The target is an archaeal helix-turn-helix (HTH) DNA-binding domain protein.

Target sequence: MQEKPLKVKAATIKLYHHGCPNSLSSEKHPGITLEQVSPVIAFAHKPKSVAYKLLWNVQADSPSELNEYLTYLKHHAKTRQMRVIDKGKNSALIFHSANSPSSSYERILQSGVVYTGPCITRAGYEIHPIVAIDPHGINKALNELSEIGDIKVANIGSFKGLRAELGITTKQAEALDIALKSDYYTWPRSSKLDDLAKTAGISRRSLQERLRRAESKLIPYAAREFLKKHF

Starting minibinder: MSRARIQYEFLRARGVAHRAAQRLLNDGATPSRRRAFRRALRAFEEIAAALLRSSDSPNDPFLRILRYYRRFFDAVQRILRRS

Structure prediction before any mutation:
Amino acid sequence: MQEKPLKVKAATIKLYHHGCPNSLSSEKHPGITLEQVSPVIAFAHKPKSVAYKLLWNVQADSPSELNEYLTYLKHHAKTRQMRVIDKGKNSALIFHSANSPSSSYERILQSGVVYTGPCITRAGYEIHPIVAIDPHGINKALNELSEIGDIKVANIGSFKGLRAELGITTKQAEALDIALKSDYYTWPRSSKLDDLAKTAGISRRSLQERLRRAESKLIPYAAREFLKKHF
Amino acid sequence: MSRARIQYEFLRARGVAHRAAQRLLNDGATPSRRRAFRRALRAFEEIAAALLRSSDSPNDPFLRILRYYRRFFDAVQRILRRS
């Protein structure tokens, strides 16, 4: 028997993280966007705090805002170490070690979820893009994050890939699979709708309708992609 | 290899490379640790190729995980070249 692909549940969680130096500094500097390029590199726990190390991509609206922010962050009371790895006009990759009351990234790792992109911190809010392989993971992440901040938005959904994006139902996908395996879409045709319907165990009319609906979604999509590449 | 197996092996290879990168950044970039990371990264990229072939959407969460971890591993390699 062939295993089915993993079903995953995705979420984007917007969090106001209490007491975090990175979140608070971004609130004070609204022209700054922080991207957590790394997962958390290290933790060290103390009675009322956690020390962490991260790689950040700092993006600024202007070079002066970037320089002001980097100076501010370097001299922040909670910063243990800051090192600029690479610097452009409006951005910098930095290695940052700091103390915080809590680590949102650590809480996410405890929940068994996986990041699908960097946590983005801007204007005092953190945006966590995650997926859960374990069906309980999203709810656990929400519970863990609610202990360290206020969850402002949580967009949760199941991902089903291109089929779901185009609105192709399971029955339509099954009909397409039968048609493809029977070489229905060849020139000249090597199979008939009646034969496909027998294989599918449904009426000719039902099969034809499923195929027409699937084609109405797939053909325009493929045509637009093709035309984009050739113009 | 089934798509589910590819997805599982991808997550496993990601975890191995992630831990190897952490060791380099935290414990020092000895020749042994550099070799372990390069080996883990090669294994990660091999299964990533299979993942790309099996995926049917640019919005596939596994492809998003792949792009994110590539950014991380690229940053690690830049740090290692500067040290």

The structures and binding effects described here may be plausible, but all were computed and none measured.

## Position 8

Mutating tyrosine 8 to arginine, in the binder's first helix, gave a predicted gain. The tyrosine had only grazed target Leu6. Arginine packed against it, formed a salt bridge with target Glu3 and hydrogen-bonded to the backbone of target Lys4, so its reach and charge probably suited this loop. The variant became the reference.

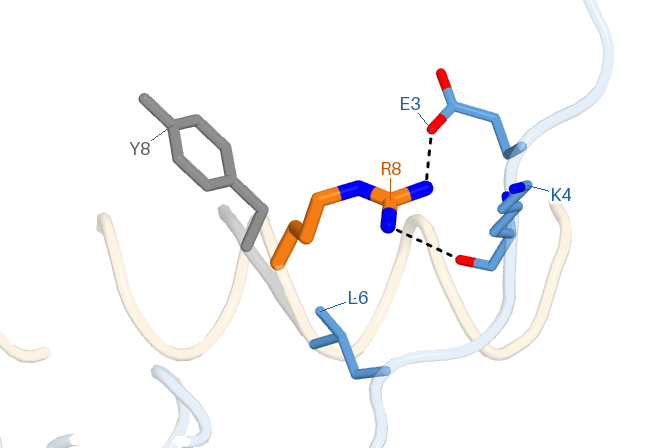
Tyrosine 8 to arginine beside target Glu3, Lys4 and Leu6, with the old side chain gray, the new one orange and target residues blue. Dashes in these pictures mark polar contacts in a single prediction; the description keeps to bonds found in a majority of the models.

## Positions 26 and 68

Asparagine 26 to tryptophan in helix 1, with tyrosine 68 to glutamine in helix 3, came out far behind in the prediction. In the reference, Asn26 hydrogen-bonded to the backbone of target Ile41. Tyr68 bonded to the backbone of target Gln36 and Val37 while lying against the target's Tyr115–Pro118 loop. The variant could not be placed reliably, leaving no new contacts to interpret.

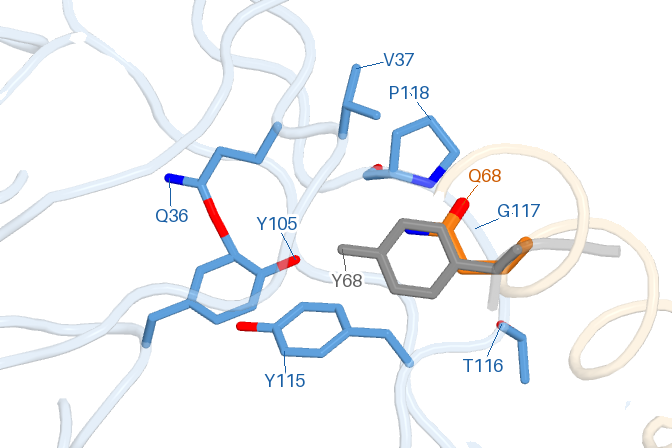
Tyrosine 68 to glutamine, with target Gln36, Val37 and Tyr115–Pro118.

## Positions 26 and 78

A large predicted loss followed asparagine 26 to isoleucine together with arginine 78 to asparagine in helix 3. Isoleucine still touched target Ile41, but its hydrocarbon side chain could not hydrogen-bond. The short, neutral Asn78 gave up a salt bridge to target Asp86. Either loss could have mattered.

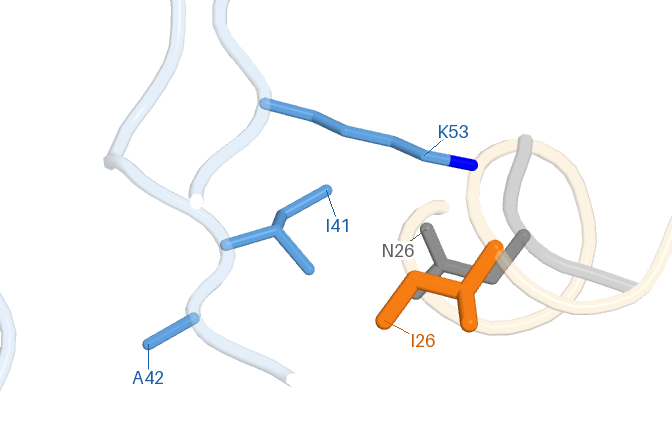
Asparagine 26 to isoleucine, with target Ile41, Ala42 and Lys53.

## Positions 67 and 75

Arginine 67 to glutamine and alanine 75 to valine, both in helix 3, left the prediction essentially level. Neither residue at 67 engaged the target steadily. Valine sat more snugly than alanine against target Val37 and Leu93, but without net benefit, and the reference stayed.

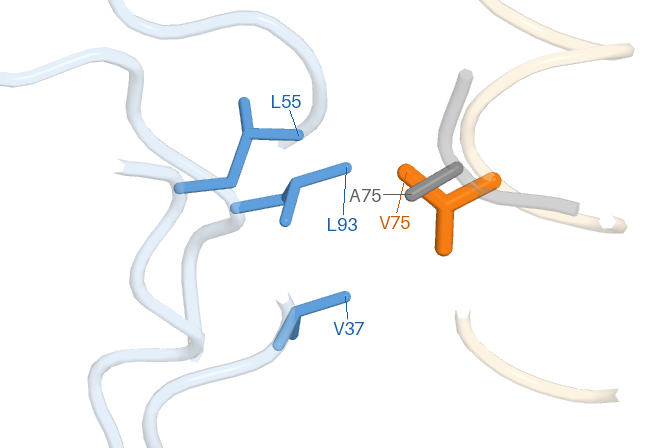
Alanine 75 to valine, with target Val37, Leu55 and Leu93.

## Position 7

On its own, glutamine 7 to phenylalanine in helix 1 produced a large predicted loss. Both side chains rested on target Leu6, although binder Pro61 lost touch with target Val8. These small differences hardly explain the result; perhaps the rigid ring fitted poorly against the target's N-terminal loop.

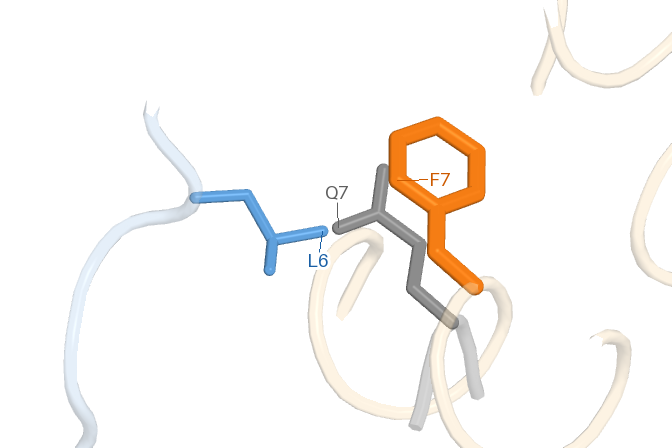
Glutamine 7 to phenylalanine, with target Leu6.

## Position 68

Tyrosine 68 to asparagine fell far behind in the prediction, and no dependable binding arrangement emerged. With nothing else changed, this isolated the tyrosine's importance. Asparagine is probably too short to cover the target's Tyr115–Pro118 loop and also reach the backbone around target Gln36.

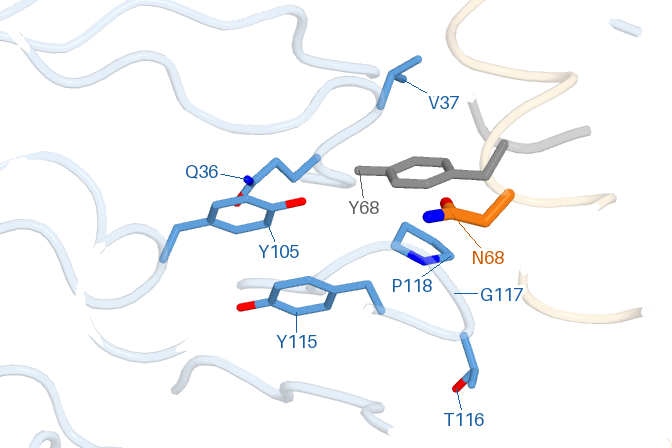
Tyrosine 68 to asparagine, with target Gln36, Val37 and Tyr115–Pro118.

## Positions 8 and 68

Pairing arginine 8 to lysine with tyrosine 68 to histidine brought a clear predicted loss. Lysine preserved the salt bridge to target Glu3 but not the bond to target Lys4. Histidine's smaller ring stayed on the target's Tyr115–Pro118 loop without bonding to Gln36 or Val37. Both substitutions thus shed backbone hydrogen bonds, a plausible shared cause.

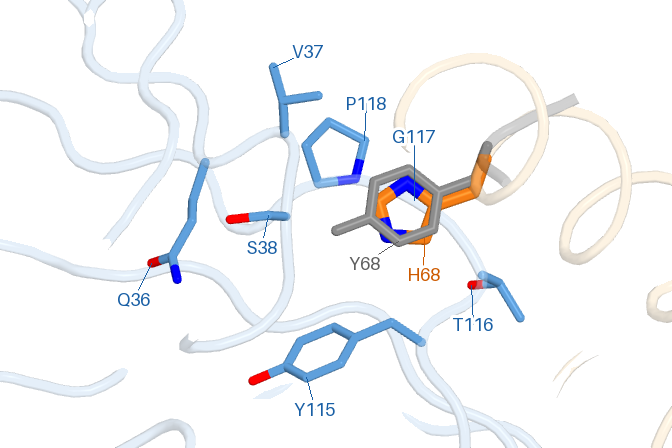
Tyrosine 68 to histidine, with target Gln36–Ser38 and Tyr115–Pro118.

## Positions 22 and 68

The variant carrying glutamine 22 to arginine in helix 1 and tyrosine 68 to leucine came out well behind in the prediction. Gln22 had hydrogen-bonded to the backbone of target Val40, which arginine merely brushed. Leucine retained packing on target Tyr115, Gly117 and Pro118, but had no hydroxyl to offer the target's Gln36–Val37 backbone.

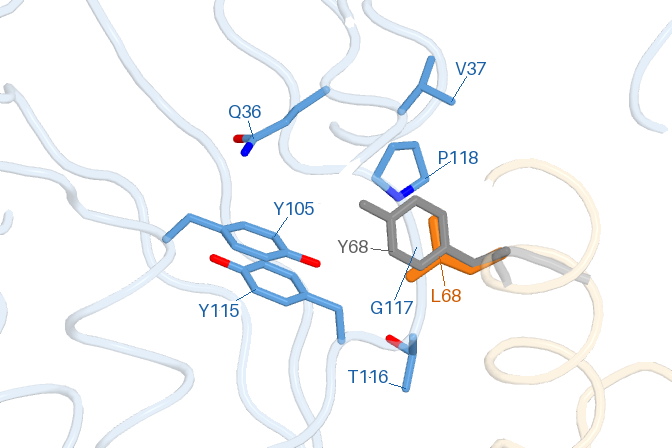
Tyrosine 68 to leucine, with target Gln36, Val37 and Tyr115–Pro118.

## Positions 64 and 72

Arginine 64 to glutamate plus phenylalanine 72 to leucine, both in helix 3, gave a steep predicted loss. Glutamate kept the contact with target Thr116 and added Phe159, while leucine lay on target Ser38 and Pro39 as phenylalanine had. Those contacts offer little explanation. The charge reversal may have mattered, as may indirect changes: binder Tyr68 let go of target Val37, and binder Arg82 of target Asp86.

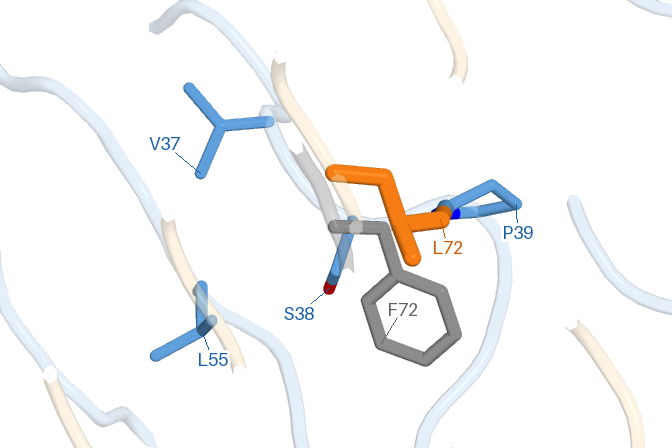
Phenylalanine 72 to leucine, with target Val37–Pro39 and Leu55.

## Positions 18 and 65

With histidine 18 to valine in helix 1 and isoleucine 65 to asparagine in helix 3, predicted binding dropped sharply and the binder's placement became uncertain. His18 had rested on target Pro39, and Ile65 on target Val114, Thr116 and Val131. Putting an amide on that largely hydrophobic patch seems costly, though it was not tested alone.

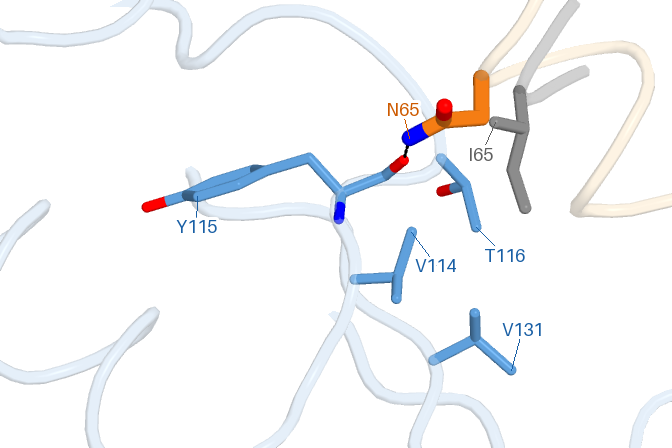
Isoleucine 65 to asparagine, with target Val114–Thr116 and Val131.

## Positions 26 and 68

Asparagine 26 to methionine, combined with tyrosine 68 to histidine, finished far behind in the prediction. Methionine spread across target Ile41, Phe43 and Lys53 but lost the backbone bond to Ile41. Histidine again missed target Gln36 and Val37. The extra packing apparently could not compensate.

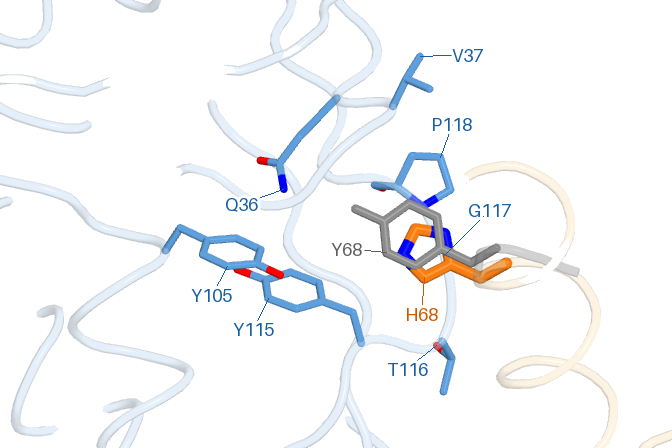
Tyrosine 68 to histidine, with target Gln36, Val37 and Tyr115–Pro118.

## Positions 62 and 68

Phenylalanine 62 to tyrosine in helix 3, alongside tyrosine 68 to asparagine, caused a large predicted loss, with no trustworthy complex. Phe62 had occupied a hydrophobic patch of target Leu6, Val8 and Ile133. Since Asn68 alone had a similar effect, this said little about adding a hydroxyl at 62.

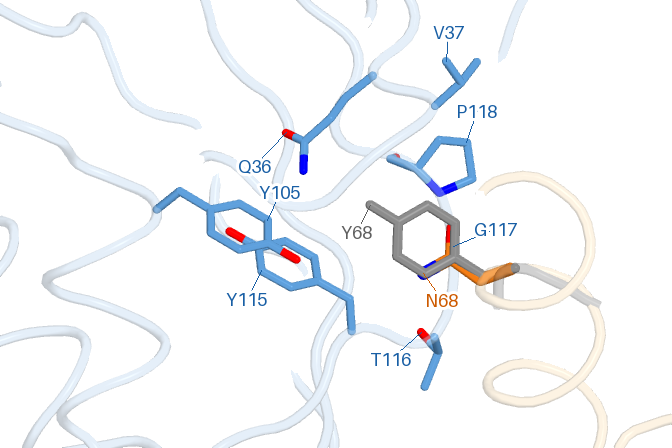
Tyrosine 68 to asparagine, with target Gln36, Val37 and Tyr115–Pro118.

## Positions 5 and 72

Arginine 5 to isoleucine in helix 1 and phenylalanine 72 to proline together trailed far behind in the prediction. Arg5 had scarcely met target Glu3, and isoleucine found no lasting partner. Proline contacted target Val37 and Ser38 in place of Ser38 and Pro39. Lacking a backbone NH, it may have distorted helix 3, and binder Tyr68, one turn away, did lose its bond to target Gln36.

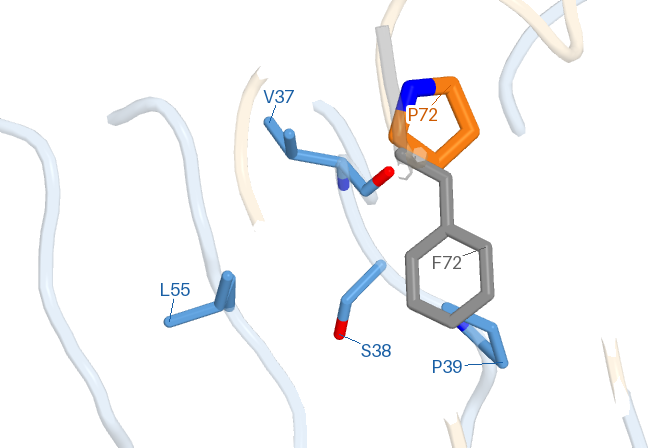
Phenylalanine 72 to proline, with target Val37–Pro39 and Leu55.

## Positions 26 and 72

Asparagine 26 to glutamine with phenylalanine 72 to serine came out ahead in the prediction. Glutamine traded the contacts with target Ile41 for packing on Ala42. Serine left target Pro39 but hydrogen-bonded to Ser38, suggesting that a small polar group suits this loop. The credit could not be divided, and both mutations entered the reference.

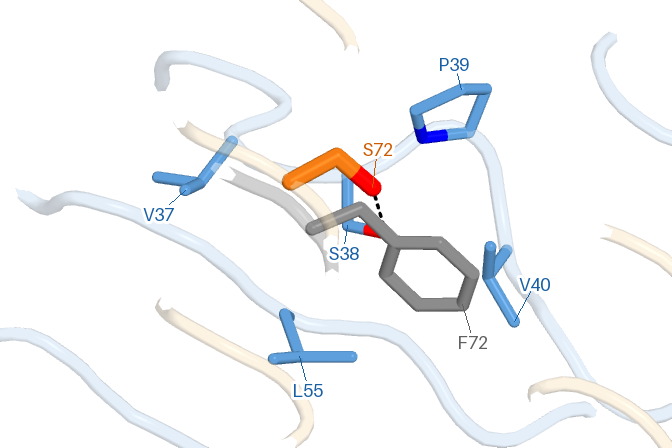
Phenylalanine 72 to serine, with target Val37–Val40 and Leu55.

## Positions 79 and 82

At the end of helix 3, isoleucine 79 to tyrosine and arginine 82 to serine yielded a predicted gain. Tyrosine covered the same target strand residues, Leu55, Ile85 and Phe95, perhaps more fully, though position 79 lost a backbone bond to target Arg83. Serine bonded to that arginine, whereas Arg82 had engaged target Ile85. Binder Ala21, Gln22 and Leu25 also settled onto target Pro39. The pair was carried forward, its separate contributions unresolved.

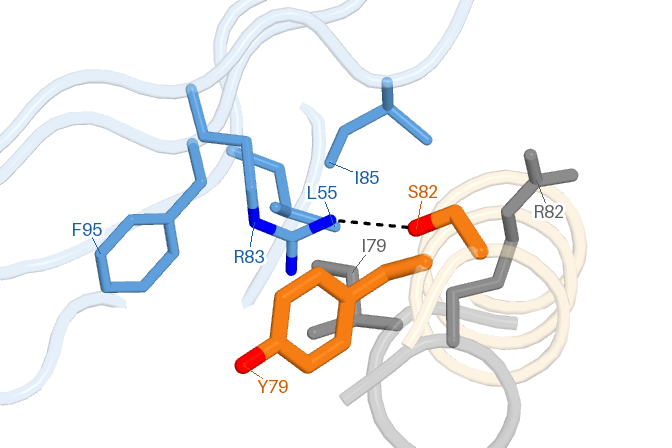
Isoleucine 79 to tyrosine and arginine 82 to serine, with target Leu55, Arg83, Ile85 and Phe95.

## Positions 14 and 18

The prediction barely moved with arginine 14 to histidine and histidine 18 to aspartate, both in helix 1. His14 preserved the contact with target Val114, while Asp18 largely withdrew from target Pro39. Neither original side chain looked essential, and the reference was unchanged.

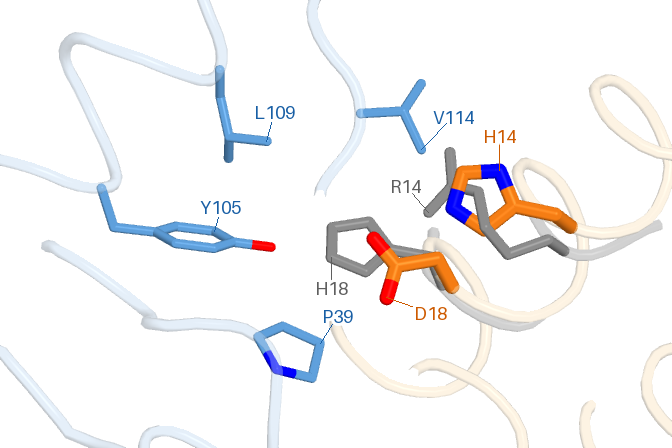
Histidine 18 to aspartate and arginine 14 to histidine, with target Pro39, Tyr105, Leu109 and Val114.

## Positions 64 and 83

Arginine 64 to leucine, with serine 83 to leucine at the binder's C-terminus, ended about even in the prediction. Leu64 kept target Thr116 and added Phe159, while either residue at 83 only skimmed target Arg83. A positive charge at 64 therefore seemed dispensable. Neither mutation was retained.

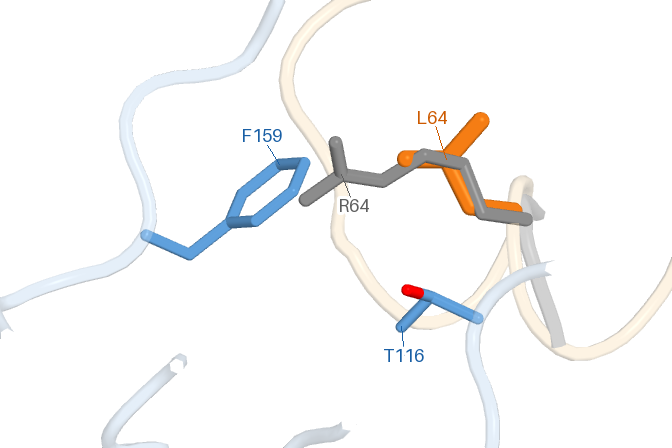
Arginine 64 to leucine, with target Thr116 and Phe159.

## What the target favors

The best design carried Arg8, Gln26, Ser72, Tyr79 and Ser82. It came out far ahead of the start in the prediction, with a confidently modelled interface.

Final sequence: MSRARIQREFLRARGVAHRAAQRLLQDGATPSRRRAFRRALRAFEEIAAALLRSSDSPNDPFLRILRYYRRSFDAVQRYLRSS

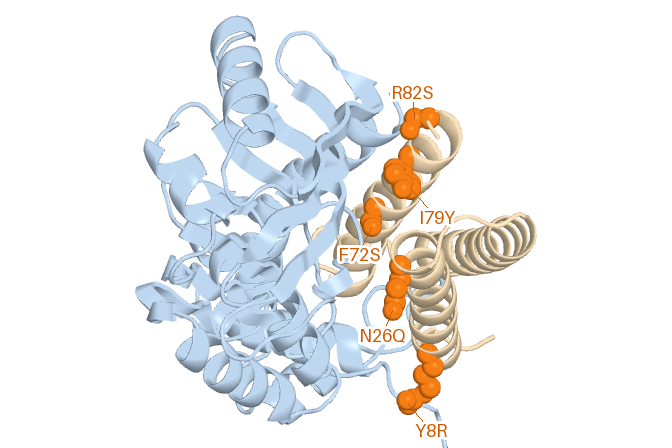
The final complex, with the target pale blue, the binder pale orange and side chains that differ from the start as orange spheres.

Above all, the predictions favor tyrosine at binder position 68, its ring on the target's Tyr115–Pro118 loop and its hydroxyl within reach of the Gln36 backbone. Every variant replacing it fell behind. The models also support hydrophobic binder residues at 62, against target Leu6 and Val8, and at 65, against target Val114 and Val131, though neither was tested alone.

Near the target's N-terminus, the predictions favor binder Gln7 and Arg8, although Arg8 retained only its packing on target Leu6 in the final model. They favor the small, polar Ser72, which ended up bonded to the backbone of target Val37, paired with Gln26 beside target Ile41. They likewise favor aromatic Tyr79 over target Leu55, Ile85 and Phe95, paired with Ser82 bonding to target Arg83.

The predictions argue against phenylalanine at binder position 7. Less firmly, because these came in pairs, they discourage asparagine at 65, proline at 72, glutamate at 64, hydrophobic residues at 26 and removing Arg78's salt bridge to target Asp86. Added hydrophobic contact at 64 or 75 brought no predicted gain.